Designing a minibinder against a molybdopterin synthase sulfur carrier subunit

The target is the sulfur carrier subunit of molybdopterin synthase from Chloroflexota. The site is a largely hydrophobic patch of helices and loops with a polar rim.

Target sequence: MTTVHVRLYAGLQDMIGARDIDMDLPAGATVARLREQLGQQYPVVQAFLPVLVCAVDEEYVPNEHVLREGDRVALIPPVSGGR

Starting binder, 94 residues: SMSLPELIALGGAFIIISYLMEVLGDDSPEGIKELAKELEKDPNKKKEVAKKNAKQGNISEERAEELIDLGIEYIKKNPVKEVYKAFKKFMGLP

Here is the predicted structure of the unmutated complex.
């Protein structure tokens, strides 16, 4: 099992009712697995997760990124820095 | 509070708005309405938006298309400025 720390902002924070949550994932789990498990645990946010990108330790990562014990994960808007 | 089907449709509207901002560089309520109309009439454009969202969100392209269809209907039934305001609030944008 791998435990990661998920920081929640704005709408996710409001809908889940927490600023930070810990998630236990299978060893070798990716960001894709994190998204699936988060949506299953909190059905209310499931339809909103696809508009967010994932950052690990303040760096954007793809869904294929393998998570490690103690990673700091954030789900954030993709338009920071302007487009 | 919104029902789950209504929340799902709002999530679909957010996919459309996110594409408008990220890809087309438009952050106007009028642009949301124009894109929704375009997606309704152009299946190839809808598939393009769905493919991008499916990859980003780790969902199937079929699921992304379903959400976009629900989002189009939500945008048609609700004041676009209010939908845009909800999107900005959800994203933590000014």
């Amino acid at each position: 099992m791998t435990t990661v720390h998920v920081r929640l902002y704005a709408g996710l924070q409001d809908m889940i009712g927490a600023r930070d949550i810990d998630m236990d994932l299978p060893a070798g789990a990716t960001v894709a697995r994190l998204r699936e498990q988060l949506g299953q645990q909190y059905p209310v946010v499931q339809a909103f997760l696809p508009v967010l990108v994932c950052a690990v330790d303040e760096e954007y990562v793809p869904n294929e990124h393998v998570l490690r014990e103690g990673d700091r994960v954030a789900l954030i808007p993709p338009v920071s820095g302007g487009r | 509070s919104m029902s789950l089907p209504e929340l799902i449709a709002l999530g679909g509207a957010f996919i459309i708005i996110s594409y408008l901002m990220e890809v087309l560089g438009d952050d106007s309520p009028e642009g949301i309405k124009e894109l929704a109309k375009e997606l309704e009439k152009d299946p190839n454009k809808k598939k393009e938006v769905a493919k991008k969202n499916a990859k980003q969100g780790n969902i199937s392209e079929e699921r992304a298309e379903e959400l976009i269809d629900l989002g189009i209907e939500y945008i048609k039934k609700n004041p676009v400025k209010e939908v845009y305001k909800a999107f900005k609030k959800f994203m933590g944008l000014p």

At the start, the binder's first helix lies across target Ala47 and Phe48. Binder Phe90 sits among target Leu12, Met15, Phe48 and Leu52, while binder Gln56 hydrogen-bonds to the target loop around Pro50. All structures and binding outcomes here are computed, and none has been measured.

1. With glutamine in place of Phe90, the model predicts severely impaired binding. The ring normally fills a hydrophobic cluster while its backbone hydrogen-bonds to target Gly11. The mutant has no reliable pose, but a polar amide is probably a poor match for those greasy neighbours.

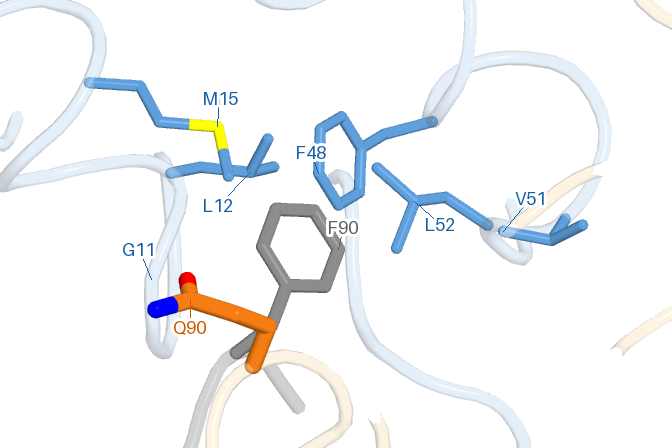
Glutamine (orange) in place of Phe90 (gray), with target Gly11, Leu12, Met15, Phe48, Val51 and Leu52 in blue. Each close-up shows one of several predicted models, with close polar atoms joined by dashes; some don't hold up in repeat predictions, and the text doesn't count them.

2. Judged against the parent, lysine in place of Ser18 with arginine in place of Lys52 confers much weaker predicted binding. Ser18 only grazes target Val51 and Pro78, and Lys52 has no lasting contact. The complex is too uncertain to interpret, though a charge beside that nonpolar surface may be costly.

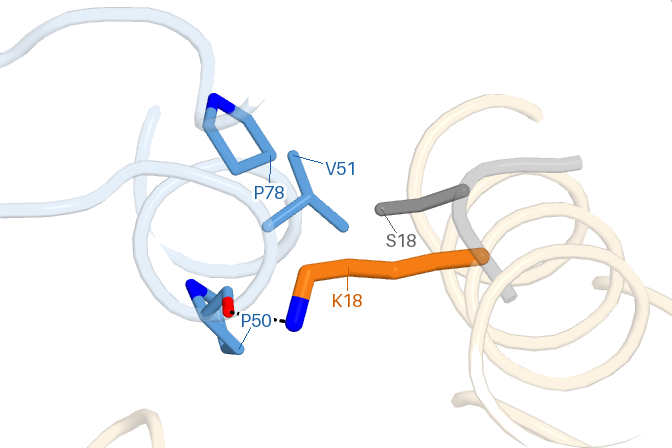
Lysine in place of Ser18, with target Pro50, Val51 and Pro78.

3. Methionine in place of Gln56 plus phenylalanine in place of Met91 is predicted to weaken binding. Methionine cannot reproduce glutamine's hydrogen bonds to the backbone of target Pro50 and Val51, and a rigid ring may fit poorly where Met91 meets target Val51, Leu52 and Pro77. Without a dependable pose, either explanation remains possible.

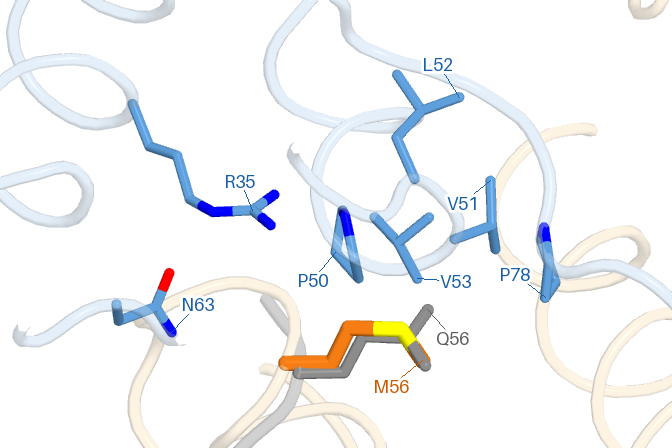
Methionine in place of Gln56, with target Arg35, Pro50, Val51, Leu52 and Asn63.

4. For alanine in place of Gly11 and leucine in place of Met91, the model returns impaired binding. Binder Gly11 lies just against target Ala47 and Phe48, so even a methyl group might crowd them, and branched leucine may not follow methionine's path. The mutant cannot be placed with confidence, and the starting design remains the parent.

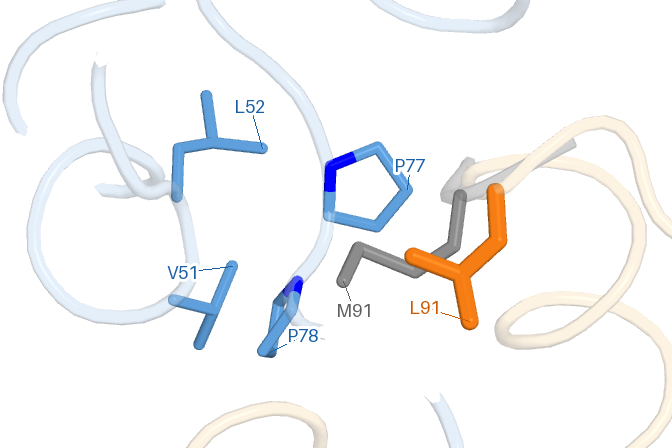
Leucine in place of Met91, with target Val51, Leu52, Pro77 and Pro78.

5. Relative to the parent, serine in place of Asn53 with histidine in place of Asn58 confers improved predicted binding. Ser53 rests on target Pro50 instead of hydrogen-bonding to its backbone, and His58 keeps target Ala32 while trading Asn63 for Arg35. The whole pose shifts: the first helix gains contacts with target Val44, Met15 and Pro50 and gives up others, including Pro78 and Val79. The benefit may come from this reseating, and both substitutions carry forward.

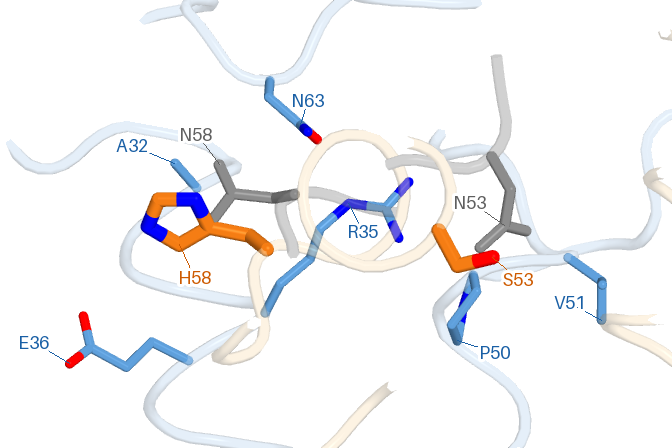
Histidine in place of Asn58 and serine in place of Asn53, with target Ala32, Arg35, Glu36, Pro50, Val51 and Asn63.

6. Asparagine in place of Gln56 together with lysine in place of Arg63 is predicted to weaken binding. Asn56 still touches target Pro50 but loses the hydrogen bonds to target Leu52 and Asn63, plausibly because it is a carbon shorter. Lys63 touches target Gln46 without arginine's hydrogen bond.

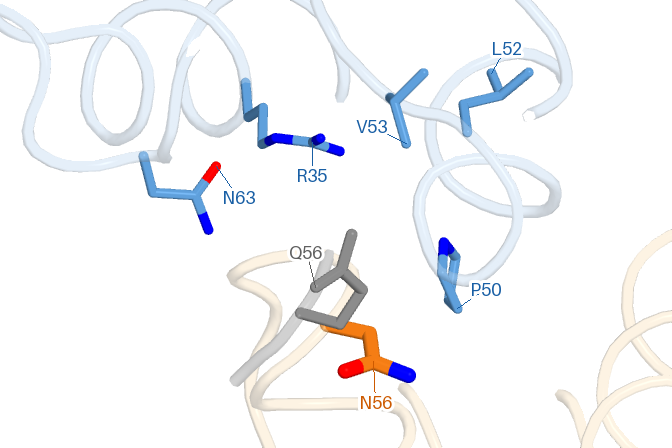
Asparagine in place of Gln56, with target Arg35, Pro50, Leu52, Val53 and Asn63.

7. Modelling phenylalanine in place of His58 gives sharply impaired binding. Histidine lies against target Ala32 and Arg35, whereas this mutant finds no trustworthy pose. A larger, wholly nonpolar ring may suit this charged rim poorly.

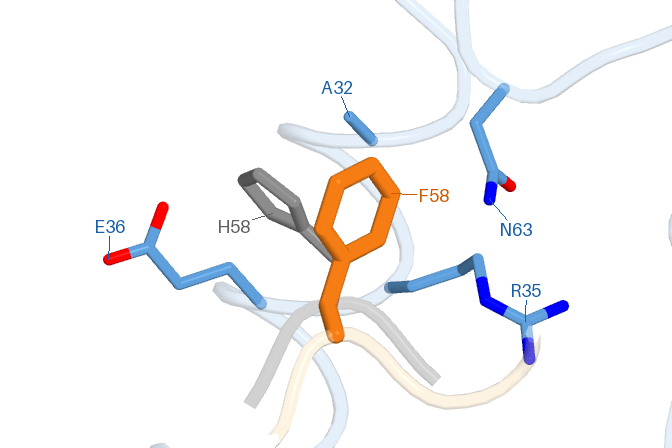
Phenylalanine in place of His58, with target Ala32, Arg35, Glu36 and Asn63.

8. Compared with the parent, glutamate in place of Leu4 confers stronger computed binding. Both side chains touch target Val44 and nothing else changes, so the contacts do not explain the gain. This mutant becomes the parent.

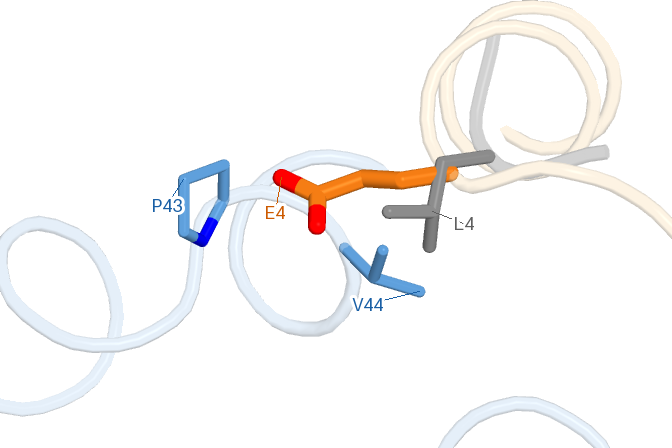
Glutamate in place of Leu4, with target Pro43 and Val44.

9. Aspartate in place of His58 is expected to weaken binding. It keeps the contacts with target Ala32 and Arg35 but brings a negative charge close to target Glu36. Repulsion is the likely cause, although contacts elsewhere also rearrange.

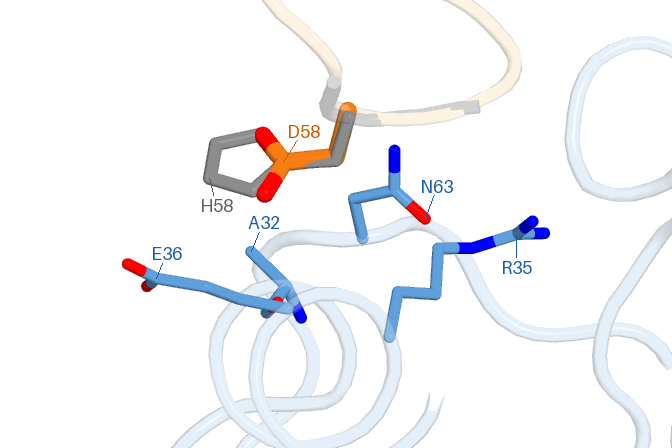
Aspartate in place of His58, with target Ala32, Arg35, Glu36 and Asn63.

10. With valine in place of Ile15 and glutamate in place of Gly57, modelled binding is greatly impaired. Val15 still reaches target Pro50. Gly57 skims target Arg35, Leu49 and Pro50, but Glu57 finds no stable partner, and nearby binder Ser53 and Lys55 lose their hold on target Pro50 and Asn63. A side chain at this helix end may disturb the local fit.

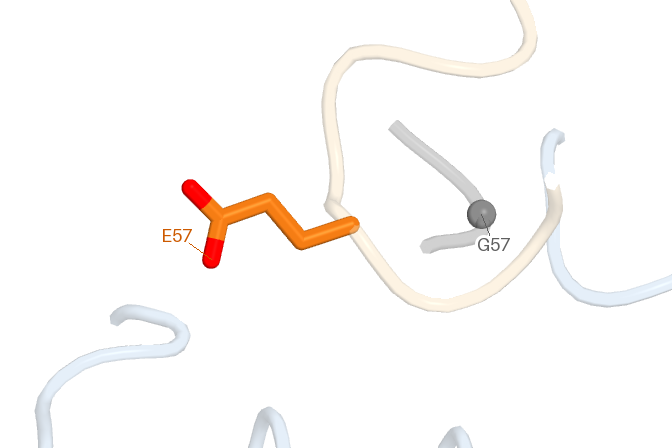
Glutamate in place of Gly57, with the parent laid onto the mutant's pose and no target residue near enough to draw.

11. Judged against the parent, lysine in place of Arg63 confers essentially no change in predicted binding. The hydrogen bond to target Gln46 becomes a simple contact, apparently at little cost. That points to Asn56 as the main problem in mutant 6. The parent keeps Arg63.

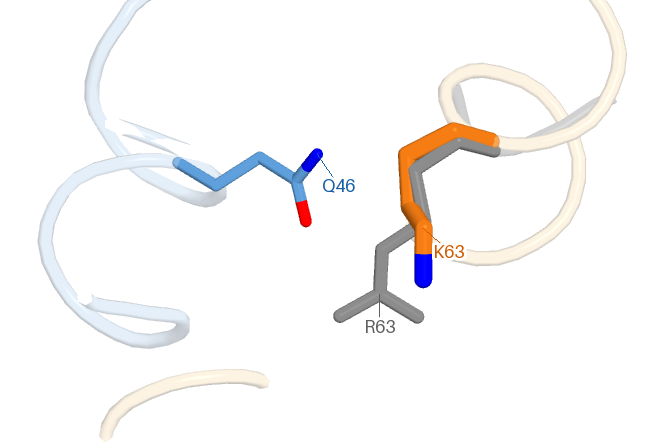
Lysine in place of Arg63, with target Gln46.

12. Glutamine in place of Ser18 plus alanine in place of His58 is predicted to strengthen binding. The longer Gln18 settles onto target Val51, and Ala58 retains target Ala32 and Arg35 without needing a ring. Binder Ile59 picks up target Gln46, while Phe90 exchanges target Val51 and Pro77 for Met15. Neither substitution can be credited alone, and both enter the parent.

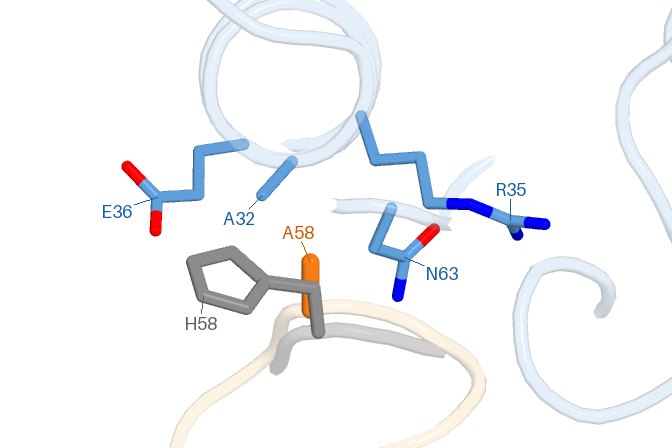
Alanine in place of His58, with target Ala32, Arg35, Glu36 and Asn63.

13. For isoleucine in place of both Leu7 and Gly57, the model gives heavily impaired binding. No convincing pose emerges. Branching near the backbone could spoil Leu7's fit against target Met15 and Val44, or, as suspected in mutant 10, binder position 57 may not accommodate a sizeable side chain.

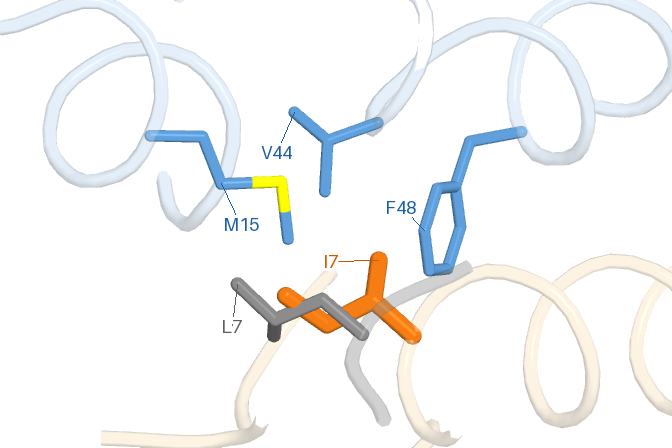
Isoleucine in place of Leu7, with target Met15, Val44 and Phe48.

14. Set against the parent, tryptophan in place of Leu7 with tyrosine in place of Ile15 confers diminished predicted binding. Trp7 adds target Phe48 to its contacts, and Tyr15 hydrogen-bonds to the backbone of target Ala47. However, binder Gln56 loses its bonds to target Arg35 and Leu52 while gaining a bond to Pro50. The added bulk may improve local packing at the expense of the fit elsewhere.

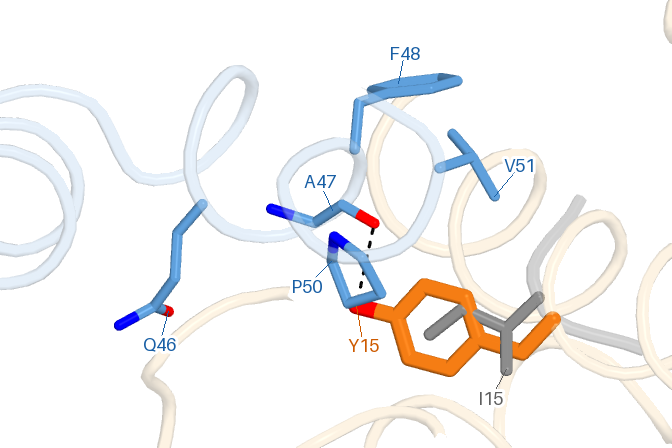
Tyrosine in place of Ile15, with target Gln46, Ala47, Phe48, Pro50 and Val51.

15. Valine in place of Phe14 is predicted to leave binding about unchanged. Valine keeps target Phe48 and adds Val51, while hydrogen bonds shift at binder Gln56 and Phe90. An aromatic ring seems unnecessary here, but Phe14 stays in the parent.

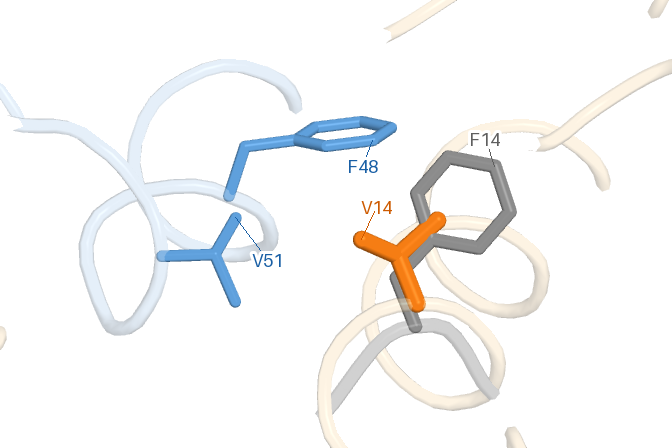
Valine in place of Phe14, with target Phe48 and Val51.

16. Modelling tyrosine in place of Ile8 with leucine in place of Phe14 yields impaired binding. Leu14 makes the same contacts as the tolerated valine, so suspicion falls on Tyr8. It loses target Pro43, and neighbouring binder Glu4 comes away from target Val44.

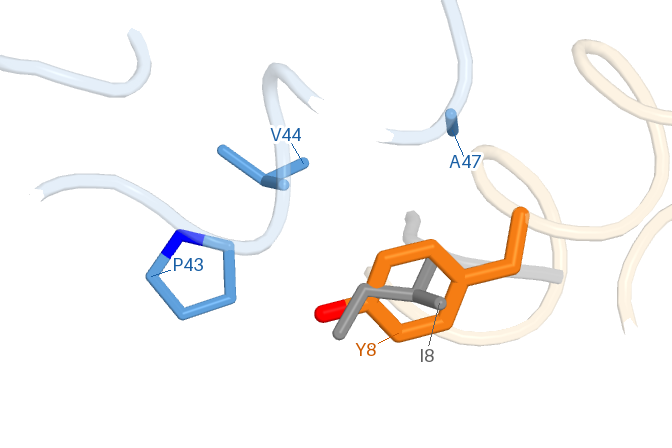
Tyrosine in place of Ile8, with target Pro43, Val44 and Ala47.

17. Relative to the parent, methionine in place of Leu7 with tyrosine in place of Ala58 confers far weaker computed binding. Met7 keeps leucine's partners, and Tyr58 adds target Leu49, Pro50 and a hydrogen bond to Asn63. Yet binder Ile8 loses target Pro43 and Ala47, and binder Leu10 loses target Phe48. The large ring may lever the first helix away, consistent with phenylalanine's poor showing at position 58.

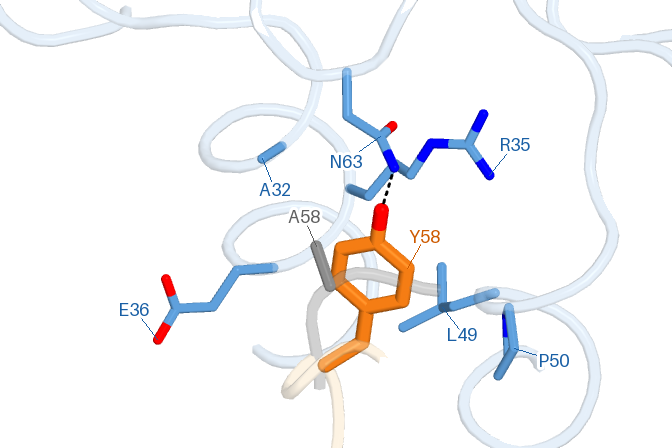
Tyrosine in place of Ala58, with target Ala32, Arg35, Glu36, Leu49, Pro50 and Asn63.

The best design is mutant 12, which differs from the start by Glu4, Gln18, Ser53 and Ala58. Its interface is modelled with confidence, and its predicted binding is far better than the starting binder's.

Final sequence: SMSEPELIALGGAFIIIQYLMEVLGDDSPEGIKELAKELEKDPNKKKEVAKKSAKQGAISEERAEELIDLGIEYIKKNPVKEVYKAFKKFMGLP

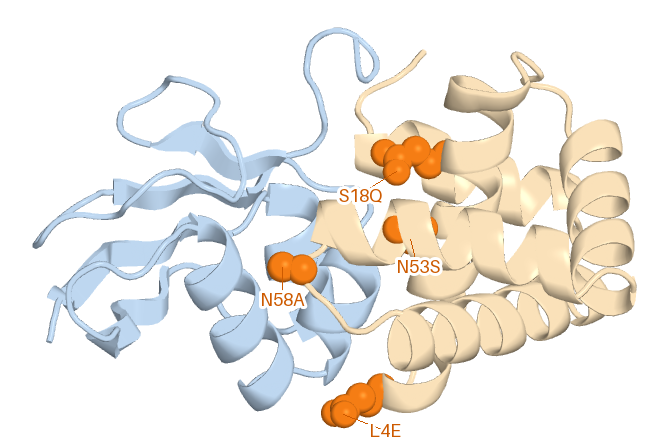
The final complex, with the target pale blue, the binder pale orange and the side chains that differ from the start as orange spheres.

Against this target, the predictions favor a hydrophobic anchor beside a well-seated helix. Keep binder Phe90 among target Leu12, Met15, Phe48 and Leu52, with Met91 against target Pro77 and Pro78. Along the first helix, they favor medium-sized aliphatic side chains: Leu7, Ile8 and Ile15 cover target Met15 and the stretch from Pro43 to Pro50. Binder position 14 accepts phenylalanine or valine, and position 4 prefers glutamate to leucine. Gln18 and Ser53 fit against target Val51 and Pro50, though each arrives with a second substitution.

At the rim, the predictions favor binder Gln56 for its reach to the target backbone, glycine at 57 and a compact, uncharged residue such as alanine at 58. The hydrogen bond from binder Arg63 appears dispensable. Avoid a polar residue at 90, and either an acid or a large aromatic at 58, near target Glu36. Paired substitutions also argue, less firmly, against lysine at 18, sizeable side chains at 57 and aromatics at 7, 8 and 15. Extra local contacts can come with weaker predicted binding when the rest of the interface gives way.